The target was a methyltransferase type 11 domain-containing protein from Hyphomicrobiales: MERIDPVAFKAINTSAVTESLDHLTRSSRNEFTSEGRGADYLDSIQLSLLARSEGVMDLLGKMHPNGRNGLCPSLIICDLLAGDGYVNKVARRILGAARCPAFINSDISQFMVDRCIRDGLFAIWQSATNPFWIRDGSVDGVLMAYGTHHIPRAQRPAAVQAAARVLRPGGIFVLHDFEVGSPTARWFADVVSTHSVTPHDYPHFTAGEVLDLFAAAQFDEVTVQRITDPFVFQGRDEESVLQLLADYVVKMYGLVKLRAHTQRVLALLDEYFGIEITRTSHGEFEARIARNALVGSGRRCIG

The starting design was a 70-residue minibinder: SIEELEGRLAALLMIIFELKTILDFYGAYLEKNPNEEIEKSYEETLELYNKMKEEFKRVLKKYEKAKRQQ

Predicted complex (target, then binder):
């Protein structure tokens, strides 16, 4: 704990913290159990931290005008859907301590926030629709990614307004999720809904919805684009890399009914996404699946 | 220094959240399974939680004063 980066604390609303500390009380909850996909998700991260790193670095590159080269420890980035701090962990691994921004990892799940803290990350237990621990105009970037479709459609405007509130004038908001009708959306509707212990009915996004959300929150320079956001694995031979891909996907999506059914998992992945296998320049094999994500970005109005 | 105070405040806040999580876990367990040993652990954790909240408030006052004199 004594090595927590102090830069992130500059964004904390100390009046709200003081009042909140006086009212933090015990809550009765079932979420401390490892029910559902929480434990399987964490197992997937242990299996391959960097499997999603290309998508992560694409998102972080949008958070500075100079792209990745502009990222530095003095930038404060709030990840409003942090989970176990995956984006923070990838950024630290790839950029190193000398260039990794100061993250505020925020999540509505107490289980995930506790995991962030145990892993040495700065993390806040709060809703993306009301990040009251964070001062107005205090962060350089806000990220809402990978879990954005879990925000009910009616609450999405509030979450995007909250991002606008905490951003400094000229700060950048990045929103990421999967598009209605995409291969990933069909994968969720068909495969995840059938083979996972945690069925959910989440409306995904359209490009039009993303544009409307950013416009309603008065962001400038708004863009909506698509990125491949792949799963990527490397290994000595084709069979081992495909096994790794299958194992990862089963854990990532909690596909308990498909555990140990590697060939079925691979057939489904090929049907919905297509599996690309190539040989690297060093004679190893690389397997990748393009998930194709929708990304909105915009700048907080200066005036 | 201000940076040292910010680091200490961040660390105290993380400790407070961790203790809150432990209290919620013990509380949920005790609602279903009365247990004298766990009840004692709950009370000890609650005392520490309150002490850490008070320490956070004391350090925060130092930080705010240092910021004003900057």
């Amino acid at each position: 704990m004594e090595r927590i980066d102090p830069v992130a604390f500059k964004a904390i609303n100390t009046s709200a913290v003081t009042e909140s500390l006086d009212h933090l009380t015990r809550s009765s909850r079932n979420e401390f159990t490892s029910e559902g996909r929480g434990a399987d998700y964490l197992d997937s991260i242990q299996l391959s931290l960097l499997a999603r790193s290309e998508g992560v670095m694409d998102l972080l590159g949008k958070m500075h005008p100079n792209g990745r080269n502009g990222l530095c420890p003095s930038l404060i980035i709030c990840d409003l859907l942090a989970g176990d701090g995956y984006v923070n962990k990838v950024a630290r691994r790839i950029l190193g301590a000398a260039r990794c921004p100061a993250f505020i990892n925020s999540d509505i799940s107490q289980f995930m926030v506790d995991r962030c803290i145990r892993d040495g990350l700065f993390a806040i237990w709060q809703s993306a629709t009301n990040p009251f621990w964070i001062r107005d105009g205090s962060v350089d970037g806000v990220l809402m990614a990978y879990g954005t479709h879990h925000i009910p459609r009616a609450q999405r405007p509030a979450a995007v307004q909250a991002a606008a509130r905490v951003l400094r004038p000229g700060g950048i908001f990045v929103l990421h999720d999967f598009e209605v009708g995409s291969p990933t959306a069909r994968w969720f509707a068909d495969v995840v809904s059938t083979h996972s212990v945690t069925p959910h009915d989440y409306p995904h996004f359209t490009a039009g919805e993303v544009l409307d959300l950013f416009a309603a929150a008065q962001f400038d320079e708004v863009t909506v684009q698509r990125i491949t956001d792949p799963f990527v694995f490397q290994g000595r031979d084709e069979e081992s890399v495909l096994q790794l891909l299958a194992d990862y996907v089963v854990k990532m999506y909690g596909l308990v009914k498909l555990r140990a059914h590697t060939q079925r998992v691979l057939a489904l992945l090929d049907e919905y996404f297509g599996i690309e296998i190539t040989r690297t320049s060093h004679g190893e094999f690389e397997a990748r699946i393009a998930r194709n994500a929708l990304v909105g970005s915009g700048r907080r109005c200066i005036g | 220094s201000i940076e040292e105070l910010e680091g200490r405040l961040a660390a105290l806040l993380m400790i407070i959240f961790e203790l809150k999580t432990i209290l919620d876990f013990y509380g949920a367990y005790l609602e279903k399974n009365p247990n004298e040993e766990i009840e004692k652990s709950y009370e000890e954790t609650l005392e520490l939680y309150n002490k850490m909240k008070e320490e956070f408030k004391r350090v925060l006052k130092k930080y705010e004063k240092a910021k004003r004199q900057q």

The site combined a hydrophobic surface, including target Phe9, Leu21, Ile117 and Phe122, with polar residues such as Lys10, Asp22, Gln110 and Asp114. The binder's first helix supplied most of the contacts, while its second lay along the target helix bearing Thr14, Val17 and Leu21. Every structure and outcome here reflects a computer prediction of the interface, with nothing measured at the bench.

## Mutant 1: Glu18Arg and Phe25Tyr

Both mutations fell in the first helix, where Glu18 grazed target Asp114 and Arg118, and Phe25 rested against target Phe32. The mutant ranked higher than the start and became the working design.

Arg18 formed a salt bridge with target Asp114 and lay against Ile117 and the like-charged Arg118, while Tyr25 made no consistent contact. Replacing an acid near Asp114 with a base probably helped, although the two mutations were not separated here.

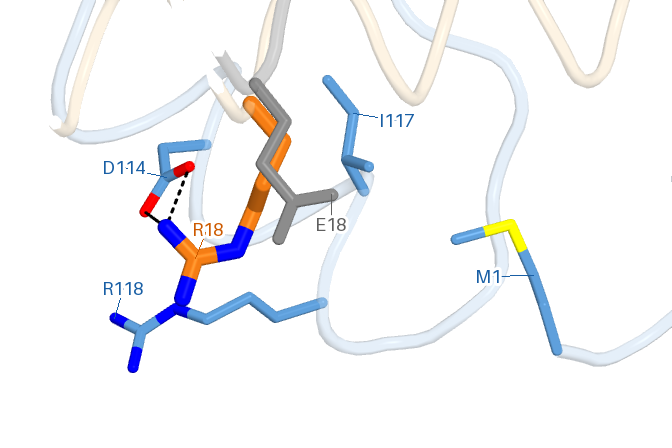
Glu18Arg is shown with the old side chain in gray, the new one in orange, and target Met1, Asp114, Ile117 and Arg118 in blue. Here and below, any dashes link polar atoms that lie close in one sampled model; some don't hold up in repeat predictions, and the text doesn't count them.

## Mutant 2: Glu64Met

Glu64, late in the second helix, only just reached target Thr14. With methionine there, predicted affinity decreased sharply, and the mutation was dropped. The binder could no longer be placed reliably on the target, an effect that so slight a contact did not explain.

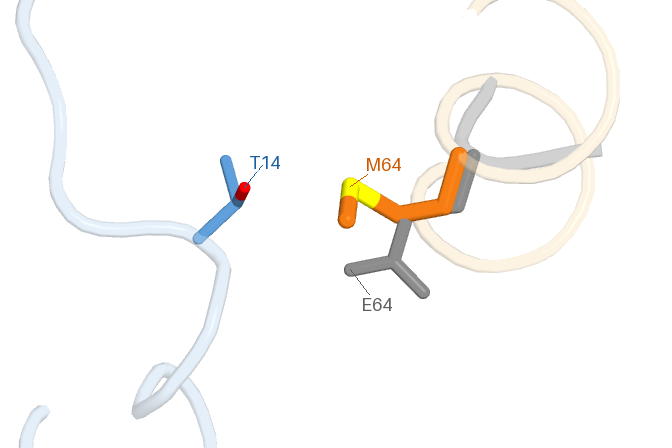
Glu64Met is shown near target Thr14, with the mutant laid onto the earlier design's pose.

## Mutant 3: Tyr49Asp and Glu64Gln

In the second helix, Tyr49 brushed target Leu24 and Thr25, as Glu64 did Thr14. The double mutant ranked far lower than the working design.

Neither new residue held a contact. The binder shifted, and its Glu6 and Leu13 lost their packing against target Lys10 and Phe122, respectively. Putting a short acid in place of an aromatic ring may have unsettled the helices, but Glu64Gln could also have been responsible.

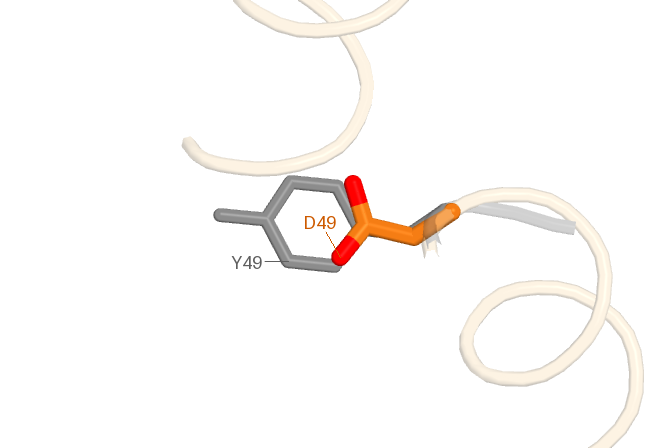
Tyr49Asp is shown with the old binder laid onto the new pose and no target residue near enough to draw.

## Mutant 4: Leu60Val

Leu60 of the second helix sat against target Thr14 and Val17. Predicted affinity increased with valine, which joined Arg18 and Tyr25 in the working design.

Val60 retained only the Thr14 contact. In the first helix, Phe17 left target Leu24 and Ala123 for Gln110, Val113 and Asp114, and Leu13 lost target Phe122. The smaller side chain may have let the whole binder settle more favorably.

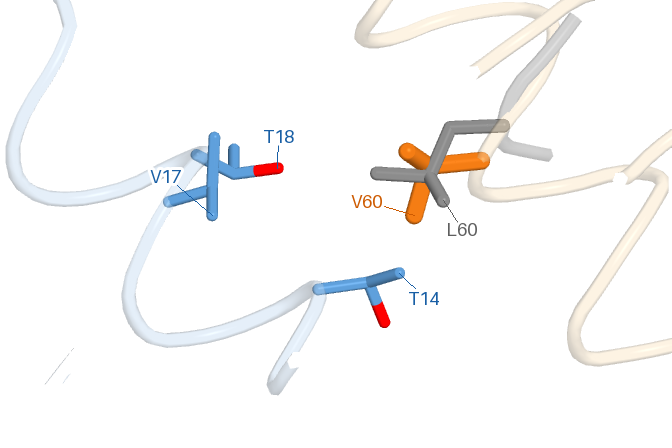
Leu60Val is shown beside target Thr14, Val17 and Thr18.

## Mutant 5: Ile16Leu and Lys57Glu

Ile16 in the first helix touched target Leu21, while Lys57 in the second lay against target Thr18 and formed a salt bridge with Asp22. Together the mutations caused a large decrease in predicted affinity, and neither was kept.

The Leu21 and Thr18 contacts survived, but the salt bridge vanished, and binder Phe17 moved from target Gln110, Val113 and Asp114 to Ile124 and Trp133. Repulsion between Glu57 and target Asp22 was a plausible cause, though Leu16 may have contributed.

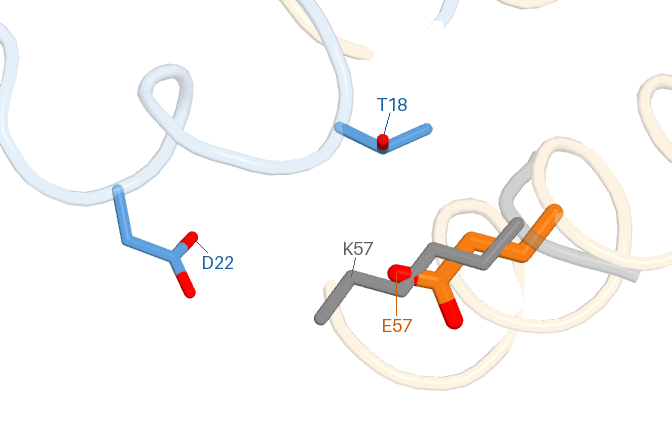
Lys57Glu is shown with target Thr18 and Asp22.

## Mutant 6: Tyr25Phe

In the working design, Tyr25 had come to rest against target Phe32. Restoring phenylalanine left the rank about the same, so tyrosine stayed. Phe25 made no persistent contact, suggesting that the hydroxyl mattered little and that Arg18 had supplied the gain in mutant 1.

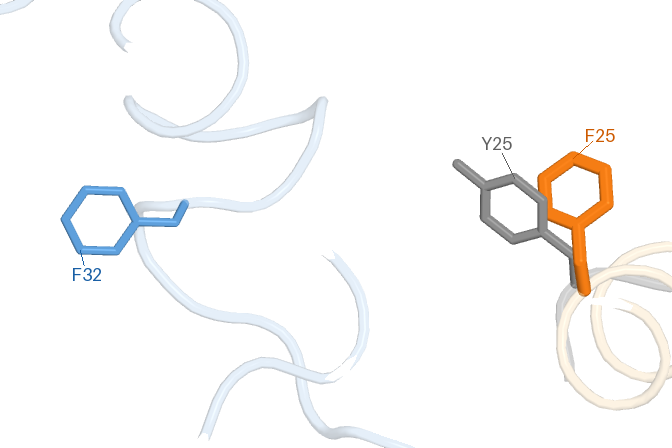
Tyr25Phe is shown near target Phe32.

## Mutant 7: Tyr25Leu and Lys57Gln

This pair altered both Tyr25, next to target Phe32, and Lys57, the partner of target Thr18 and Asp22. It ranked lower and was set aside.

Leu25 scarcely reached Phe32, and Gln57 kept Thr18 without the salt bridge. Binder Phe17 again moved toward target Ile124 and Trp133. Altered seating may explain the decline, which could not be assigned to either mutation alone.

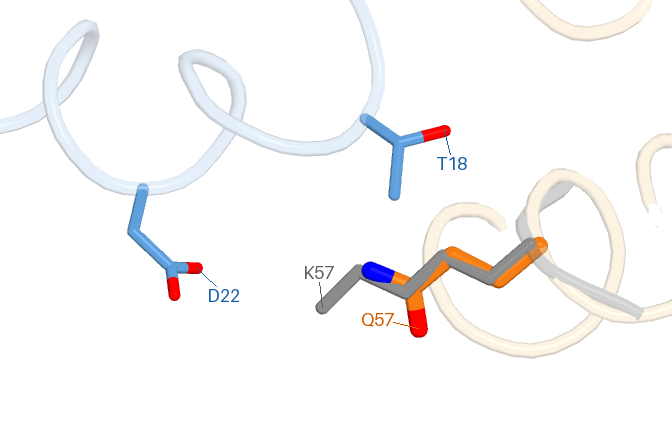
Lys57Gln is shown beside target Thr18 and Asp22.

## Mutant 8: Thr21Ile

Thr21, in the first helix, made a hydrogen bond to target Gln110 and touched Asp114. Isoleucine decreased predicted affinity, and threonine was retained.

Ile21 touched both target residues but could not form the hydrogen bond, and neighboring binder Phe17 shifted to target Ile124 and Trp133. This polar spot appeared to suit a small hydroxyl-bearing side chain better than a larger hydrocarbon.

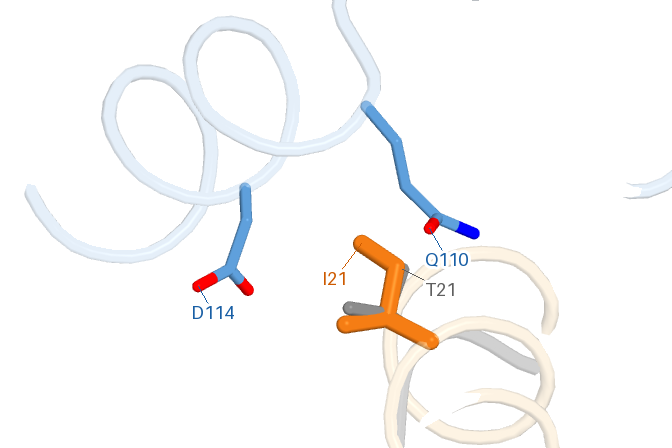
Thr21Ile is shown with target Gln110 and Asp114.

## Mutant 9: Tyr25Gln

A flexible amide replaced the binder ring that lay against target Phe32. Predicted affinity was essentially unchanged, and the working design stood. Gln25 found no regular partner, while binder Asp24 gained a contact with target Arg26. An aromatic residue at position 25 thus seemed dispensable.

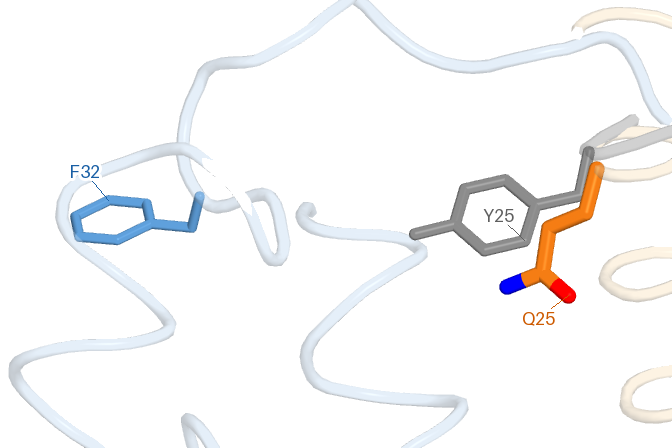
Tyr25Gln is shown with target Phe32.

## Mutant 10: Met14Gln and Asp24Asn

In the first helix, Met14 nestled among target Ile4, Ile117, Phe122 and Ala123, while Asp24 touched target Phe32 and hydrogen-bonded to Gln110. The mutant ranked lower than the working design.

Gln14 stayed in the same cluster and made a hydrogen bond to the backbone of target Ala123. Asn24 kept the Gln110 bond but lost Phe32. Burying an amide among hydrophobic groups may have cost more than the new bond repaid, though the effect of Asp24Asn was not isolated.

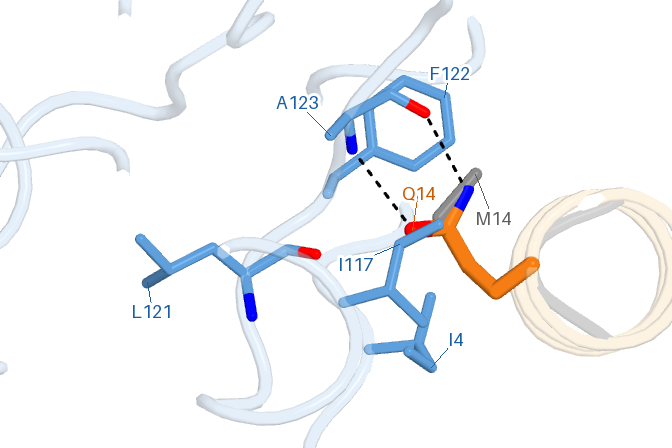
Met14Gln is shown among target Ile4, Ile117, Leu121, Phe122 and Ala123.

## Mutant 11: Lys57Ile

Lys57, which contacted target Thr18 and paired with Asp22, was now changed alone. The rank hardly moved, and lysine remained in the working design.

Ile57 kept the Thr18 contact without the salt bridge, and binder Phe56 lost target Leu21. The charge pair was apparently not essential, perhaps because a branched hydrophobic side chain against Thr18 could compensate.

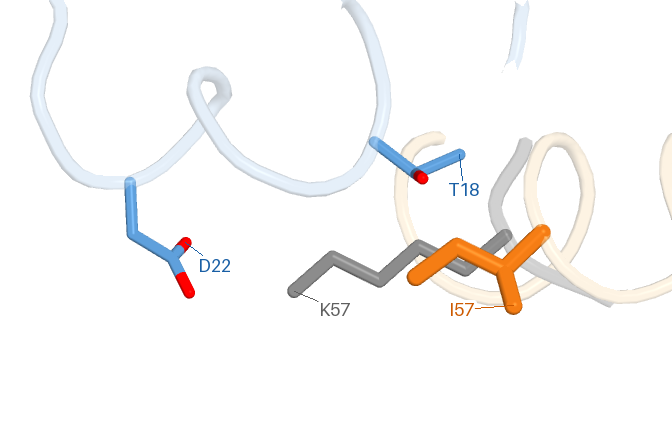
Lys57Ile is shown near target Thr18 and Asp22.

## Mutant 12: Glu6Lys

Near the start of the first helix, Glu6 lay against target Phe9 and Lys10, forming a salt bridge with the latter. Predicted affinity decreased steeply on reversing the charge, and the mutation was discarded.

No dependable bound arrangement emerged, so new contacts could not be read. Most likely, attraction to target Lys10 had turned into repulsion.

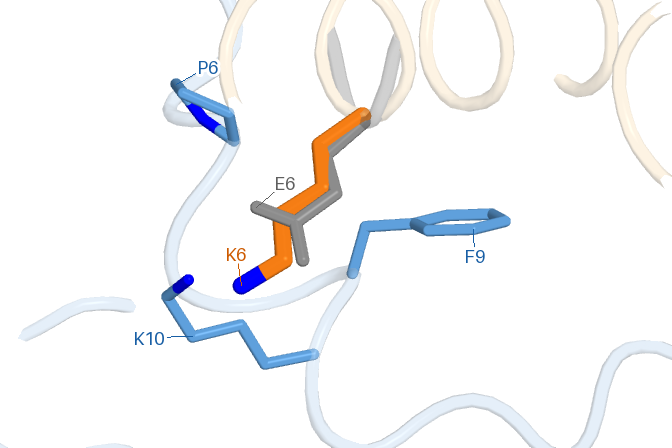
Glu6Lys is shown with target Pro6, Phe9 and Lys10, the mutant being laid onto the earlier design's pose.

## Mutant 13: Lys20His

Lys20 of the first helix touched target Leu24 and hydrogen-bonded to its backbone. The histidine mutant ranked about level with the working design and was not adopted. His20 preserved both interactions and added a contact with target Thr25, suggesting that hydrogen bonding mattered more here than a full positive charge.

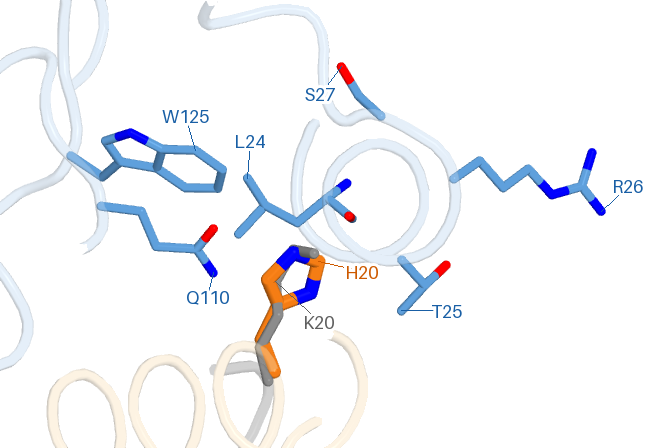
Lys20His is shown with target Leu24, Thr25, Arg26, Ser27, Gln110 and Trp125.

## Mutant 14: Leu9Gly and Asp24Asn

Leu9 leaned on target Phe9, and farther along the first helix Asp24 engaged target Phe32 and Gln110. A decrease in predicted affinity followed, so neither mutation was kept.

Gly9 made only glancing contact with Phe9, whereas Asn24 preserved both interactions. Binder Lys20 gained a hydrogen bond to the backbone of target Thr25, and binder Phe17 shifted to target Ile124 and Trp133. Glycine removes hydrophobic surface and tends to weaken helices, making it the likelier cause, although Asp24Asn had now appeared in two lower-ranked mutants.

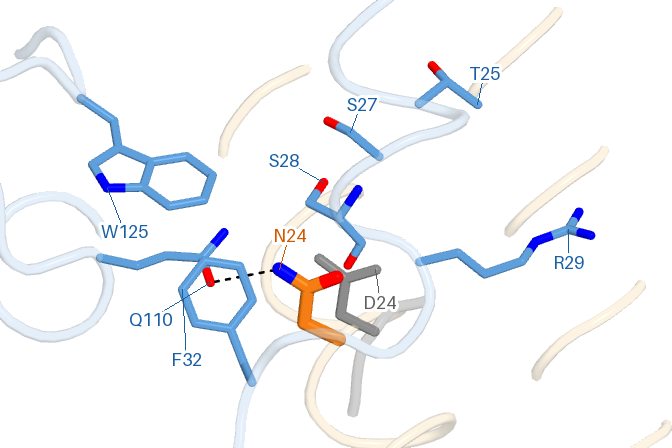
Asp24Asn is shown with target Thr25, Ser27, Ser28, Arg29, Phe32, Gln110 and Trp125.

## Mutant 15: Lys57Ser

Serine replaced the long binder side chain that reached target Thr18 and Asp22. This mutant ranked lower, leaving the working design in place.

Ser57 lacked the salt bridge and only skimmed Thr18, while binder Phe17 traded target Gln110 and Asp114 for Ile124 and Trp133. Since isoleucine had been tolerated, the likely problem was losing the charge pair with no hydrophobic bulk to make up for it.

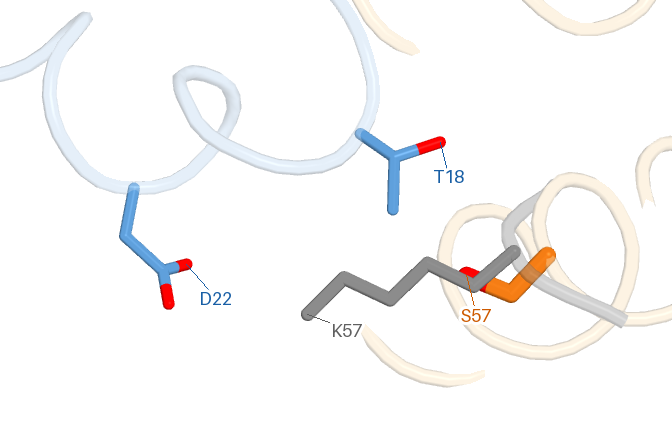
Lys57Ser is shown alongside target Thr18 and Asp22.

## The final design and what the target favored

The best design was mutant 4, carrying Glu18Arg, Phe25Tyr and Leu60Val. It ranked far higher than the start, and its interface was predicted with confidence.

Its sequence was: SIEELEGRLAALLMIIFRLKTILDYYGAYLEKNPNEEIEKSYEETLELYNKMKEEFKRVVKKYEKAKRQQ

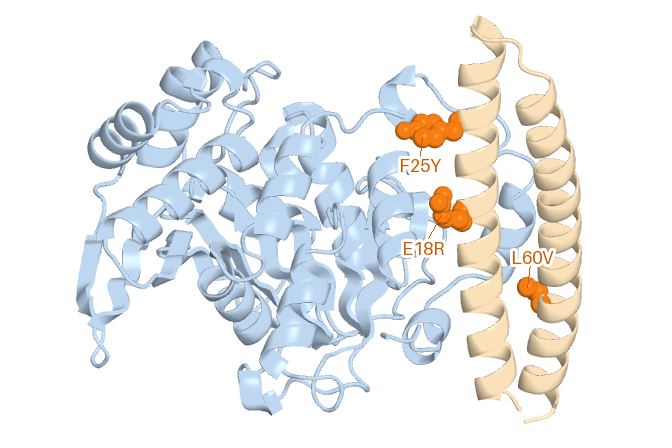
The final complex is shown with the target in pale blue, the binder in pale orange, and the Glu18Arg, Phe25Tyr and Leu60Val side chains as orange spheres.

The predictions favored a first helix with a hydrophobic face, formed by Leu9, Ala10, Leu13, Met14, Ile16 and Phe17, bordered by matched polar groups. These were an acid at position 6 for target Lys10, arginine at 18 for target Asp114, a hydrogen-bond donor at 20 for the backbone of target Leu24, and threonine at 21 for target Gln110. Binder Phe17 lay against target Gln110, Val113 and Asp114 in the best design, and its move toward Ile124 and Trp133 repeatedly accompanied lower ranks. Position 25 accepted tyrosine, phenylalanine or glutamine.

On the second helix, the predictions preferred valine to leucine at 60, beside target Thr14, and either lysine or isoleucine at 57, beside target Thr18. The single changes to avoid were lysine at 6, isoleucine at 21, serine at 57 and methionine at 64. Paired mutations argued, less firmly, against glycine at 9, a polar residue at 14, asparagine at 24 and an acid at 49 or 57.